# Minibinder design against a MazF family toxin

The target is a MazF family toxin component of a toxin-antitoxin system from Bacillota.

Target sequence: MSRKDIRRFEIWLARDCFGKDGYRPVIVLSDDAESRTVTVIPLTSDRESTQLATHIILSGHGLAVPSRALCEQLRTVRRNTLIRCMGYVHEPFERLALAHATAAHLGLLNLPV

Starting binder sequence: MRRRRRIRQLLEILQIFLDGLQEMKDEDDDARELAEMAAEILEEKDPEEIERKLREFARRVRRFLRRRR

Here is the predicted structure of the unmutated complex.
């Protein structure tokens, strides 16, 4: 039994799991409460010039500014990497876009991005 | 191919899409049609048909998302 209740499409503050010191928000994609691991997508507010088709712009509740979800950088981390829940992806279109971009990136179902 | 792991992966993908459709299917006819397709996939027992229907479902999700952009 995990000490934290982590649900799909929640936004959590995660410690240093993407090669940078400190903390960053991530979106949870997995929903298996019995697993010691969780699959997450990192968020960035960085407006770097390179934008990929797998990037989804989020402007829902729980984010101070619009953020970009980097679906191609999804990663499985230990559950204790997630510190606290910051919010949830409330917009259904954003949730669907995240699902589609993730499936396309992973080569599932032969989907175009 | 008749892999039990493949069927589980396909159904997990479907569940992610269904969670994304949640509040939308009661207010949008296209979203309701997508939810009906998902229900047909859940009733299917043949792994090849599950994959075929899920591919068509995901393509329709893509068109739905693009129409709103």
């Amino acid at each position: 039994m995990s000490r934290k209740d982590i649900r799909r499409f929640e936004i959590w503050l995660a410690r240093d799991c993407f090669g940078k010191d400190g903390y960053r928000p991530v979106i949870v994609l997995s929903d298996d409460a019995e697993s010691r691991t969780v699959t997450v997508i990192p968020l960035t507010s960085d407006r770097e010039s390179t934008q990929l088709a797998t990037h989804i712009i989020l402007s829902g509740h729980g984010l101070a500014v619009p953020s970009r979800a980097l679906c191609e950088q999804l990663r499985t981390v230990r559950r204790n990497t997630l510190i606290r829940c910051m919010g949830y992806v409330h917009e259904p279109f954003e949730r669907l876009a995240l699902a589609h971009a993730t499936a396309a990136h992973l080569g599932l179902l032969n989907l175009p991005v | 191919m008749r892999r039990r792991r493949r069927i589980r992966q396909l159904l997990e993908i479907l569940q992610i899409f269904l969670d994304g459709l949640q509040e939308m299917k009661d207010e949008d006819d296209d979203a309701r049609e997508l939810a009906e397709m998902a229900a047909e996939i859940l009733e299917e027992k043949d792994p090849e048909e599950i994959e075929r229907k899920l591919r068509e479902f995901a393509r329709r999700v893509r068109r739905f998302l693009r129409r709103r952009r």

All structures and binding effects described here come from computational prediction, and none has been measured.

## Trial 1: L10K + A58I + F64H

With L10K + A58I + F64H, predicted affinity falls, so the starting design remains the template, the best design so far. In the template, binder L10 grazes target L109, A58 rests against target L111, and F64 covers target F93 and L96. The variant cannot be placed reliably. Polar side chains may suit these hydrophobic surfaces poorly, but the three effects cannot be separated.

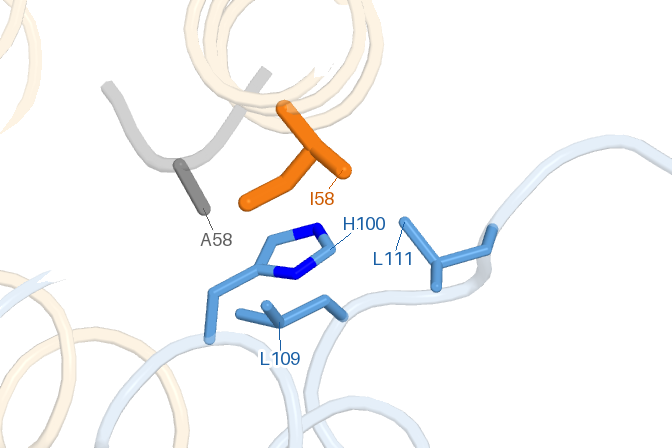
A58I near target H100, L109 and L111, with the old side chain gray, the new one orange and target residues blue. These views use one predicted model apiece and draw its polar contacts as dashes; a bond that most other predictions lack is treated as absent in the text.

## Trial 2: R6T + F64L + L65A

R6T + F64L + L65A weakens the modelled interaction and is dropped. Binder R6 has no consistent target contact, whereas F64 and L65 share target F93 and L96, with L65 also reaching A97 and H100. Shrinking both neighbors plausibly leaves this patch underfilled, though the variant's position is too uncertain to confirm that.

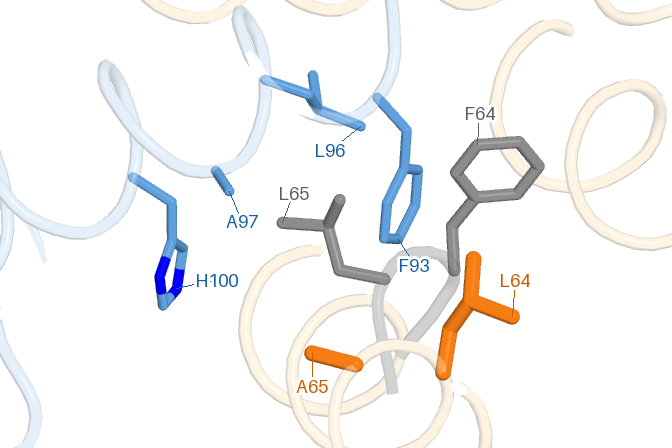
L65A and F64L with target F93, L96, A97 and H100.

## Trial 3: I16L + F64Y + L65A

Predicted binding is reduced by I16L + F64Y + L65A, and the template stays. Binder I16 lies against target R8 and A99; leucine changes its branching, while tyrosine adds a hydroxyl at 64. No dependable complex emerges. L65A is shared with the previous trial, which makes it a suspect without isolating it.

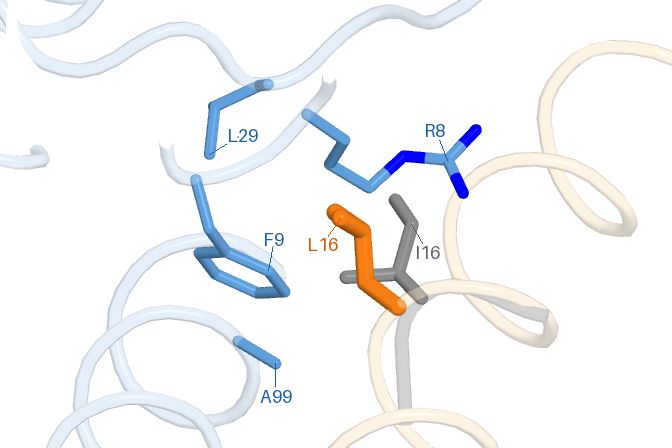
I16L beside target R8, F9, L29 and A99.

## Trial 4: A58F

A58F strengthens the modelled interaction and becomes the template. On the binder's third helix, the small alanine touched target L111; the ring instead meets target L109, and the binder shifts. Binder L10 now lies against target L108 and L111, and binder R6 hydrogen-bonds to the target N110 backbone. These gains apparently outweigh binder I16 leaving target A99, and binder D19 losing target F9 and its salt bridge with target R8.

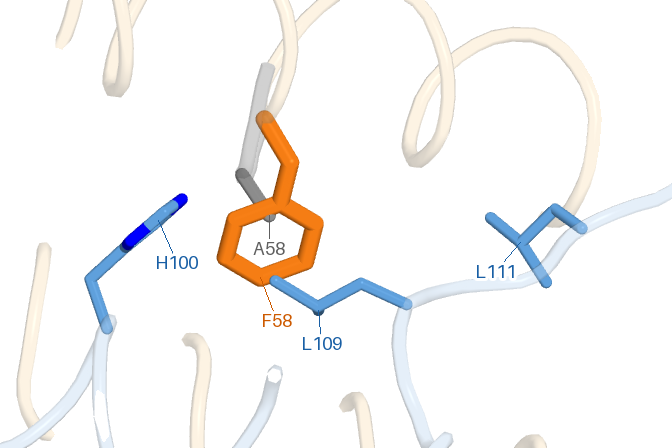
A58F with target H100, L109 and L111.

## Trial 5: R68W

Predicted affinity falls with R68W, which is not kept. In the binder's terminal loop, arginine only brushes target F93. Tryptophan makes fuller contact, but binder F64 loses its own hold on that ring. The bulky indole may be competing with an existing contact instead of adding to it.

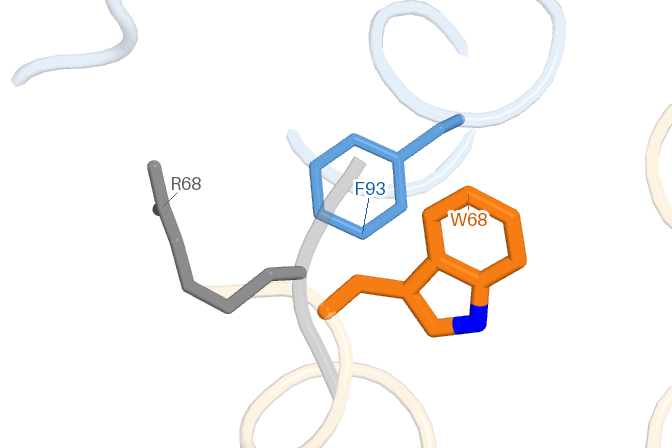
R68W next to target F93.

## Trial 6: R69P

R69P leaves predicted binding essentially unchanged, and the template stands. The binder's last residue glances off target I56 and F93 as arginine and has no lasting contact as proline. Such marginal contacts seem to contribute little.

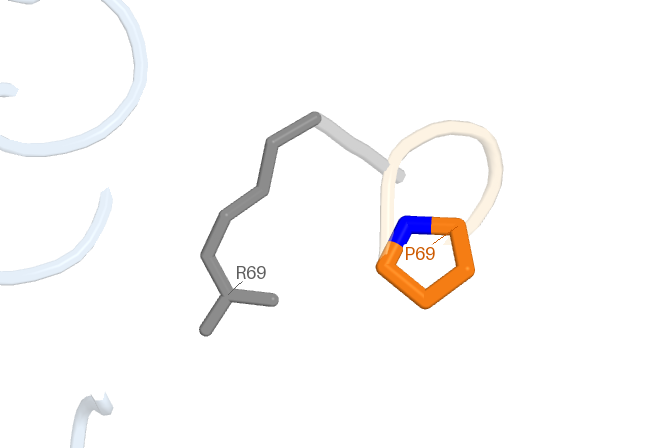
R69P, with the old binder laid onto the new pose and no target residue close enough to draw.

## Trial 7: L10I + F64Q + L65D

Under L10I + F64Q + L65D, predicted affinity falls sharply, and the variant is discarded. Binder L10 had contacted target L108 and L111, F64 target F93, and L65 the patch from target F93 to H100. The variant has no trustworthy placement. Burying an amide and a carboxylate against a largely nonpolar surface would be costly, which is a likely explanation.

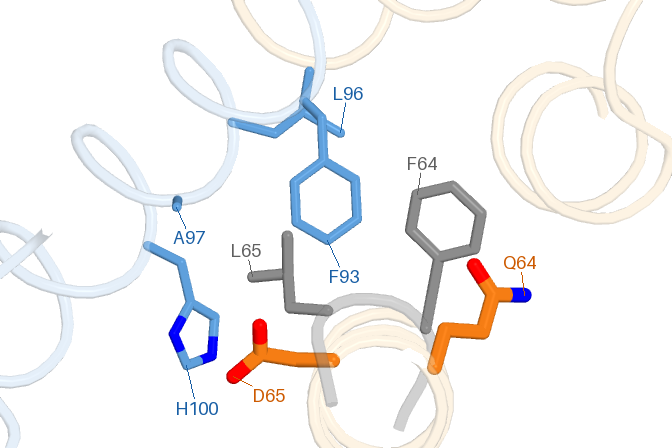
L65D and F64Q laid onto the earlier design's pose, with target F93, L96, A97 and H100.

## Trial 8: I13L

I13L improves predicted binding and is carried forward. Both isomers sit on the binder's first helix against target A103. Meanwhile, binder L10 loses target L111 and binder R55 loses target V113, so the contacts do not explain the gain. Leucine's greater preference for helices, or a closer fit, may contribute.

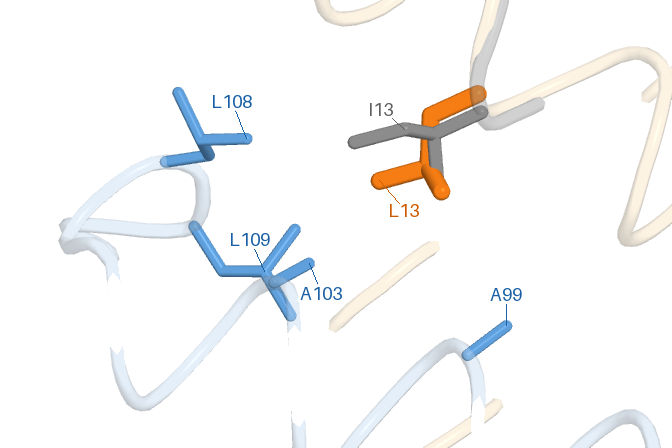
I13L among target A99, A103, L108 and L109.

## Trial 9: M1V + F17L + M24W

The modelled interaction gets much weaker with M1V + F17L + M24W, so the template is retained. Binder M1 has no regular target partner, F17 contacts target L96, A99 and H100, and M24 nestles against target P92, F93 and L96. The variant's binding position is unresolved. Rigid tryptophan may not fit where flexible methionine did, but it is not tested alone.

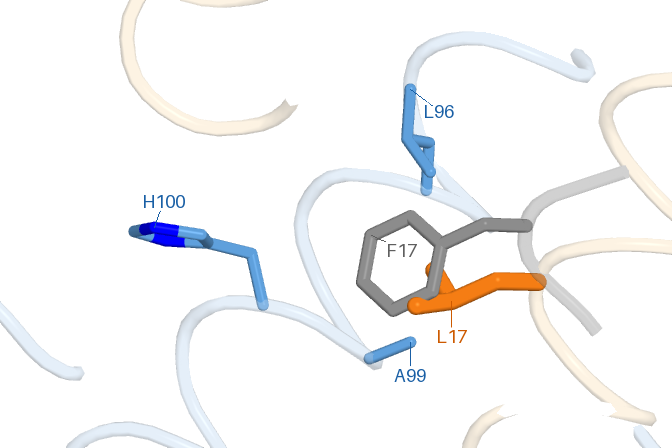
F17L with target L96, A99 and H100.

## Trial 10: G20A

Predicted affinity rises with G20A, which joins the template. Glycine hardly reaches target P92 and L96, whereas alanine's methyl group settles against both. Binder V61 also gains target H100 and F64 regains target L96, although binder R68 lets go of target F93. Alanine probably fills a small gap while stabilizing the first helix.

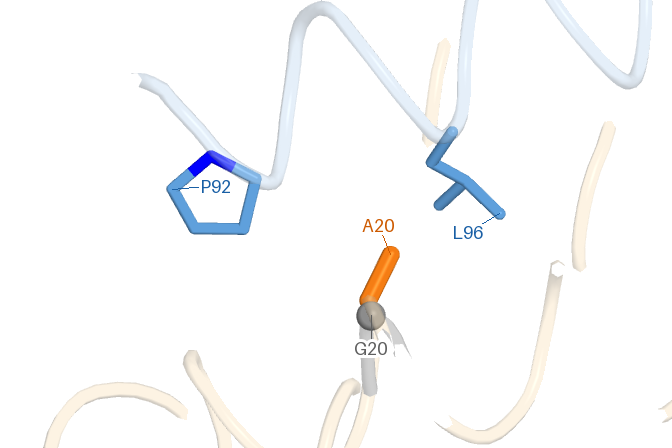
G20A facing target P92 and L96.

## Trial 11: L54I

L54I makes little difference to predicted binding and is not adopted. Binder L54 skims target L111, and isoleucine keeps no persistent contact. Hydrogen bonds to the target backbone are reshuffled: binder R62 gains one to V113, while binder R6 and R55 lose theirs to N110 and P112. The changes may roughly cancel.

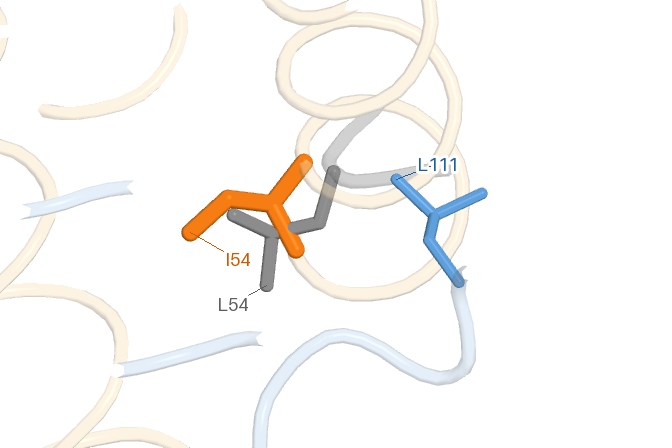
L54I near target L111.

## Trial 12: I7L + F17A + D29P

I7L + F17A + D29P raises predicted affinity, and all three are kept. Binder positions 7 and 29 have no stable target contact before or after. F17 had leaned on target L96, A99 and H100; alanine only just reaches the first two. The binder shifts, bringing its Q9 to target L106, L13 to target T102 and I16 to target A99, while its R55 loses a hydrogen bond to the target P112 backbone. Removing the ring may let the helix settle better, though the other substitutions could act through the binder's fold.

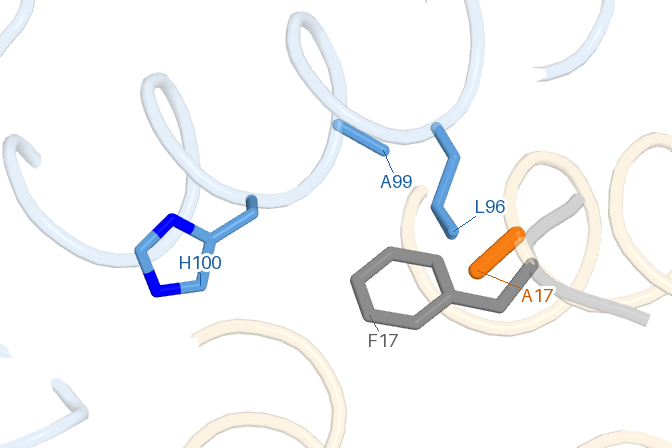
F17A beside target L96, A99 and H100.

## Trial 13: R6F

Predicted binding holds about level with R6F, so the template keeps arginine. The ring turns a glancing contact with target L106 into a real one, but binder Q9 loses that same leucine and binder R68 loses target F93. This looks like a trade of contacts with no net benefit.

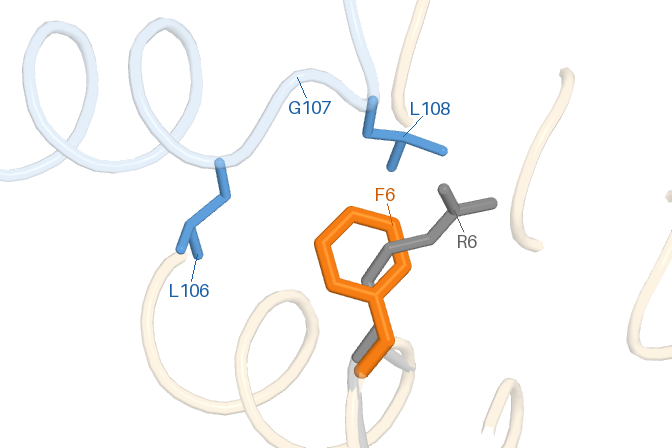
R6F with target L106, G107 and L108.

## Trial 14: L10N + L13I + L65K

L10N + L13I + L65K reduces predicted binding and is set aside. Binder N10 keeps target L108 but gives up A103, I13 exchanges target T102 for A99, and Q9 loses target L106. Binder K65 hydrogen-bonds to target H100 but abandons L96. Reversing the favorable I13L probably costs something, and a charge at 65 may add to the loss.

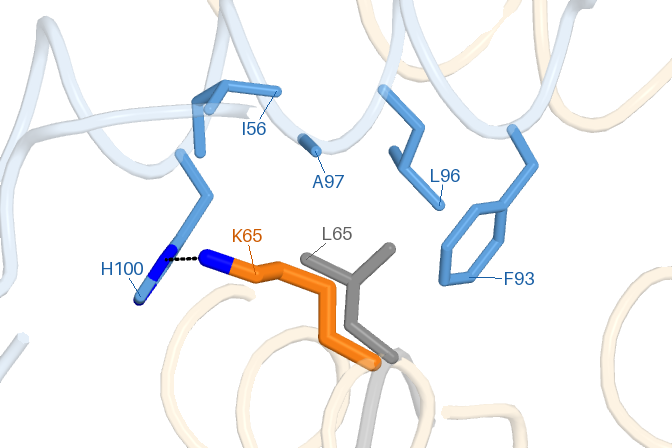
L65K among target I56, F93, L96, A97 and H100.

## Trial 15: R6M + L10G + R68N

The modelled interaction is about as strong with R6M + L10G + R68N, and the template does not change. Glycine at binder position 10 loses target A103 and most contact with L108. Binder residue 6, formerly just touching target L106, reaches L108 as methionine and may compensate. Binder N68 meets target F93 as arginine did.

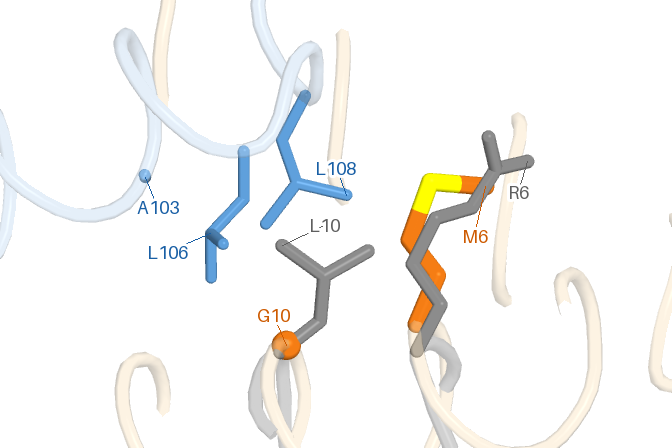
R6M and L10G near target A103, L106 and L108.

## Trial 16: A20V

A20V has no clear effect on predicted affinity, so alanine stays. Valine keeps target P92 and L96 and adds R95. Binder R6 gains target L106, and the binder F58 backbone hydrogen-bonds to target H100, but binder I16 and E23 lose their packing against target A99 and P92, respectively. The site seems to tolerate more bulk without rewarding it.

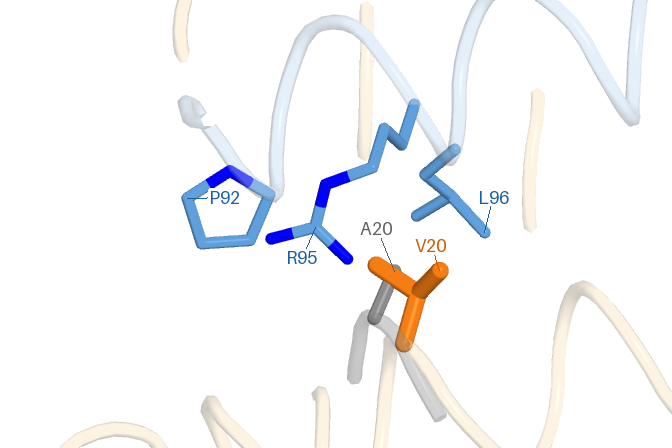
A20V with target P92, R95 and L96.

## Trial 17: R6M + L10F + R68I

With R6M + L10F + R68I, predicted binding is practically unchanged, and none is retained. Binder F10 keeps target L108 and swaps A103 for L106, which binder M6, like arginine, only grazes. Binder I68 makes less contact with target F93, and binder F64 and L65 both lose it. Why that loss costs so little is unclear.

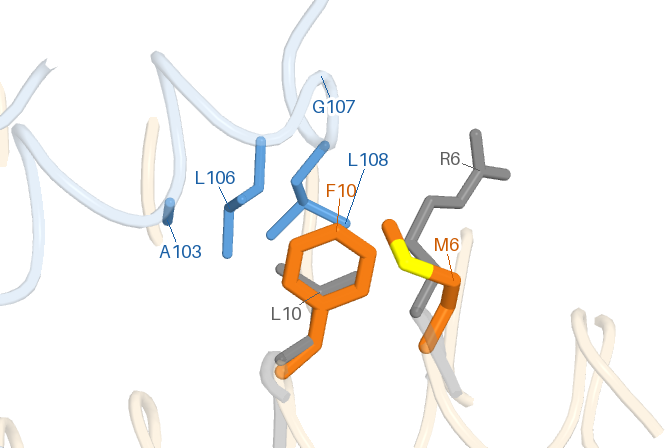
L10F and R6M beside target A103, L106, G107 and L108.

## Trial 18: L10W + F58V + L65V

L10W + F58V + L65V leaves predicted affinity roughly where it was, and the template remains. Binder W10 adds target L109, V58 trades target H100, A103 and L109 for L111, and V65 retains only target F93 and L96. Binder Q9 loses target L106, but R55 and R62 gain hydrogen bonds to the backbone of target L109 and V113. The new contacts may offset the smaller side chains at 58 and 65.

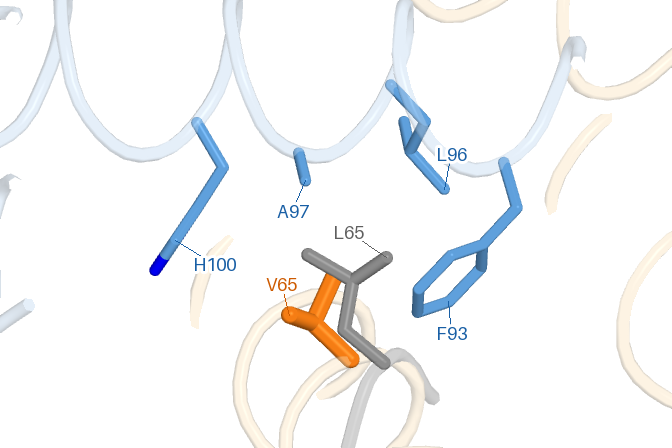
L65V with target F93, L96, A97 and H100.

## Trial 19: L10A + F58N + R60K

L10A + F58N + R60K makes the modelled interaction stronger and is adopted. Binder F58 had covered target H100, A103 and L109; asparagine keeps L109 and hydrogen-bonds to its backbone. Binder A10 gives up target A103 and lightly touches L108 and L111, while position 60 stays off the interface. Binder R6 gains a hydrogen bond to the target G107 backbone and, with binder E51, contacts target L111, though binder Q9 and R62 lose target L106 and H100. Smaller side chains may make room for the target's terminal loop, but no single substitution can be credited.

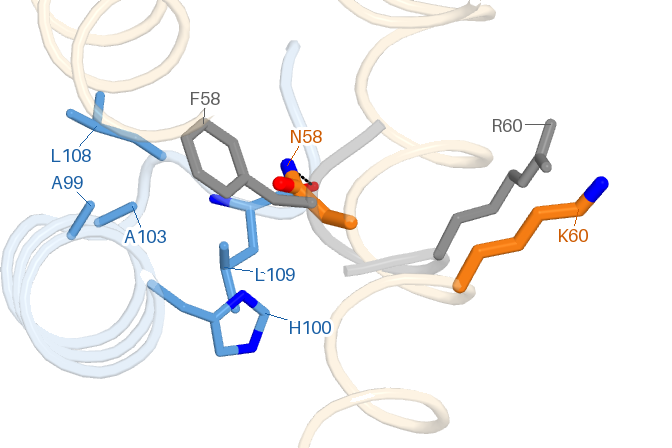
F58N and R60K with target A99, H100, A103, L108 and L109.

## The resulting design

The best design overall comes from trial 19 and differs from the start by I7L + L10A + I13L + F17A + G20A + D29P + A58N + R60K. Its predicted binding is greatly improved, and its interface is modelled with confidence.

Final binder sequence: MRRRRRLRQALELLQIALDALQEMKDEDPDARELAEMAAEILEEKDPEEIERKLREFNRKVRRFLRRRR

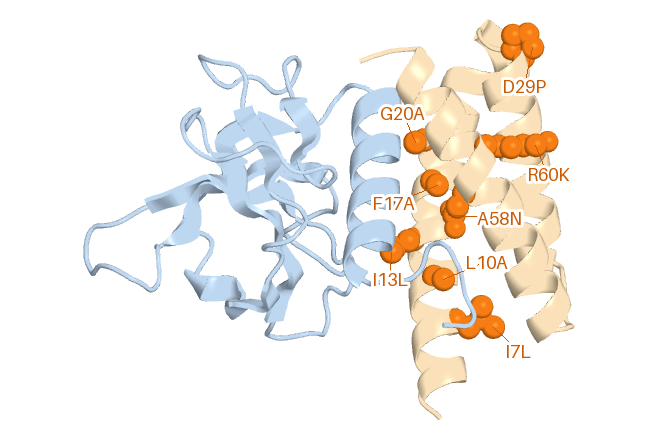
The final complex, with the target pale blue, the binder pale orange and side chains that differ from the start as orange spheres.

## What the predictions favor

The predictions favor hydrophobic coverage of the target helix from P92 to A103. Binder L21, M24, V61, F64 and L65 carry the contacts around target F93, L96 and H100. Leucine is preferred to isoleucine at binder position 13, against target T102 and A103, and alanine to glycine at 20, where valine adds nothing. Binder I16 lies against target R8, F9 and A99, and binder E23 forms a salt bridge with target R95.

The target's terminal loop offers both leucine side chains and backbone hydrogen-bond partners, engaged by binder R6, R55 and N58. Phenylalanine at 58 beats alanine, but the best combination has asparagine there and alanines at 10 and 17, so more bulk is not reliably better.

Tryptophan at binder position 68 is best avoided. Replacing binder F64 or M24, or putting alanine or a charge at 65, also looks risky, although those substitutions appear only in combinations.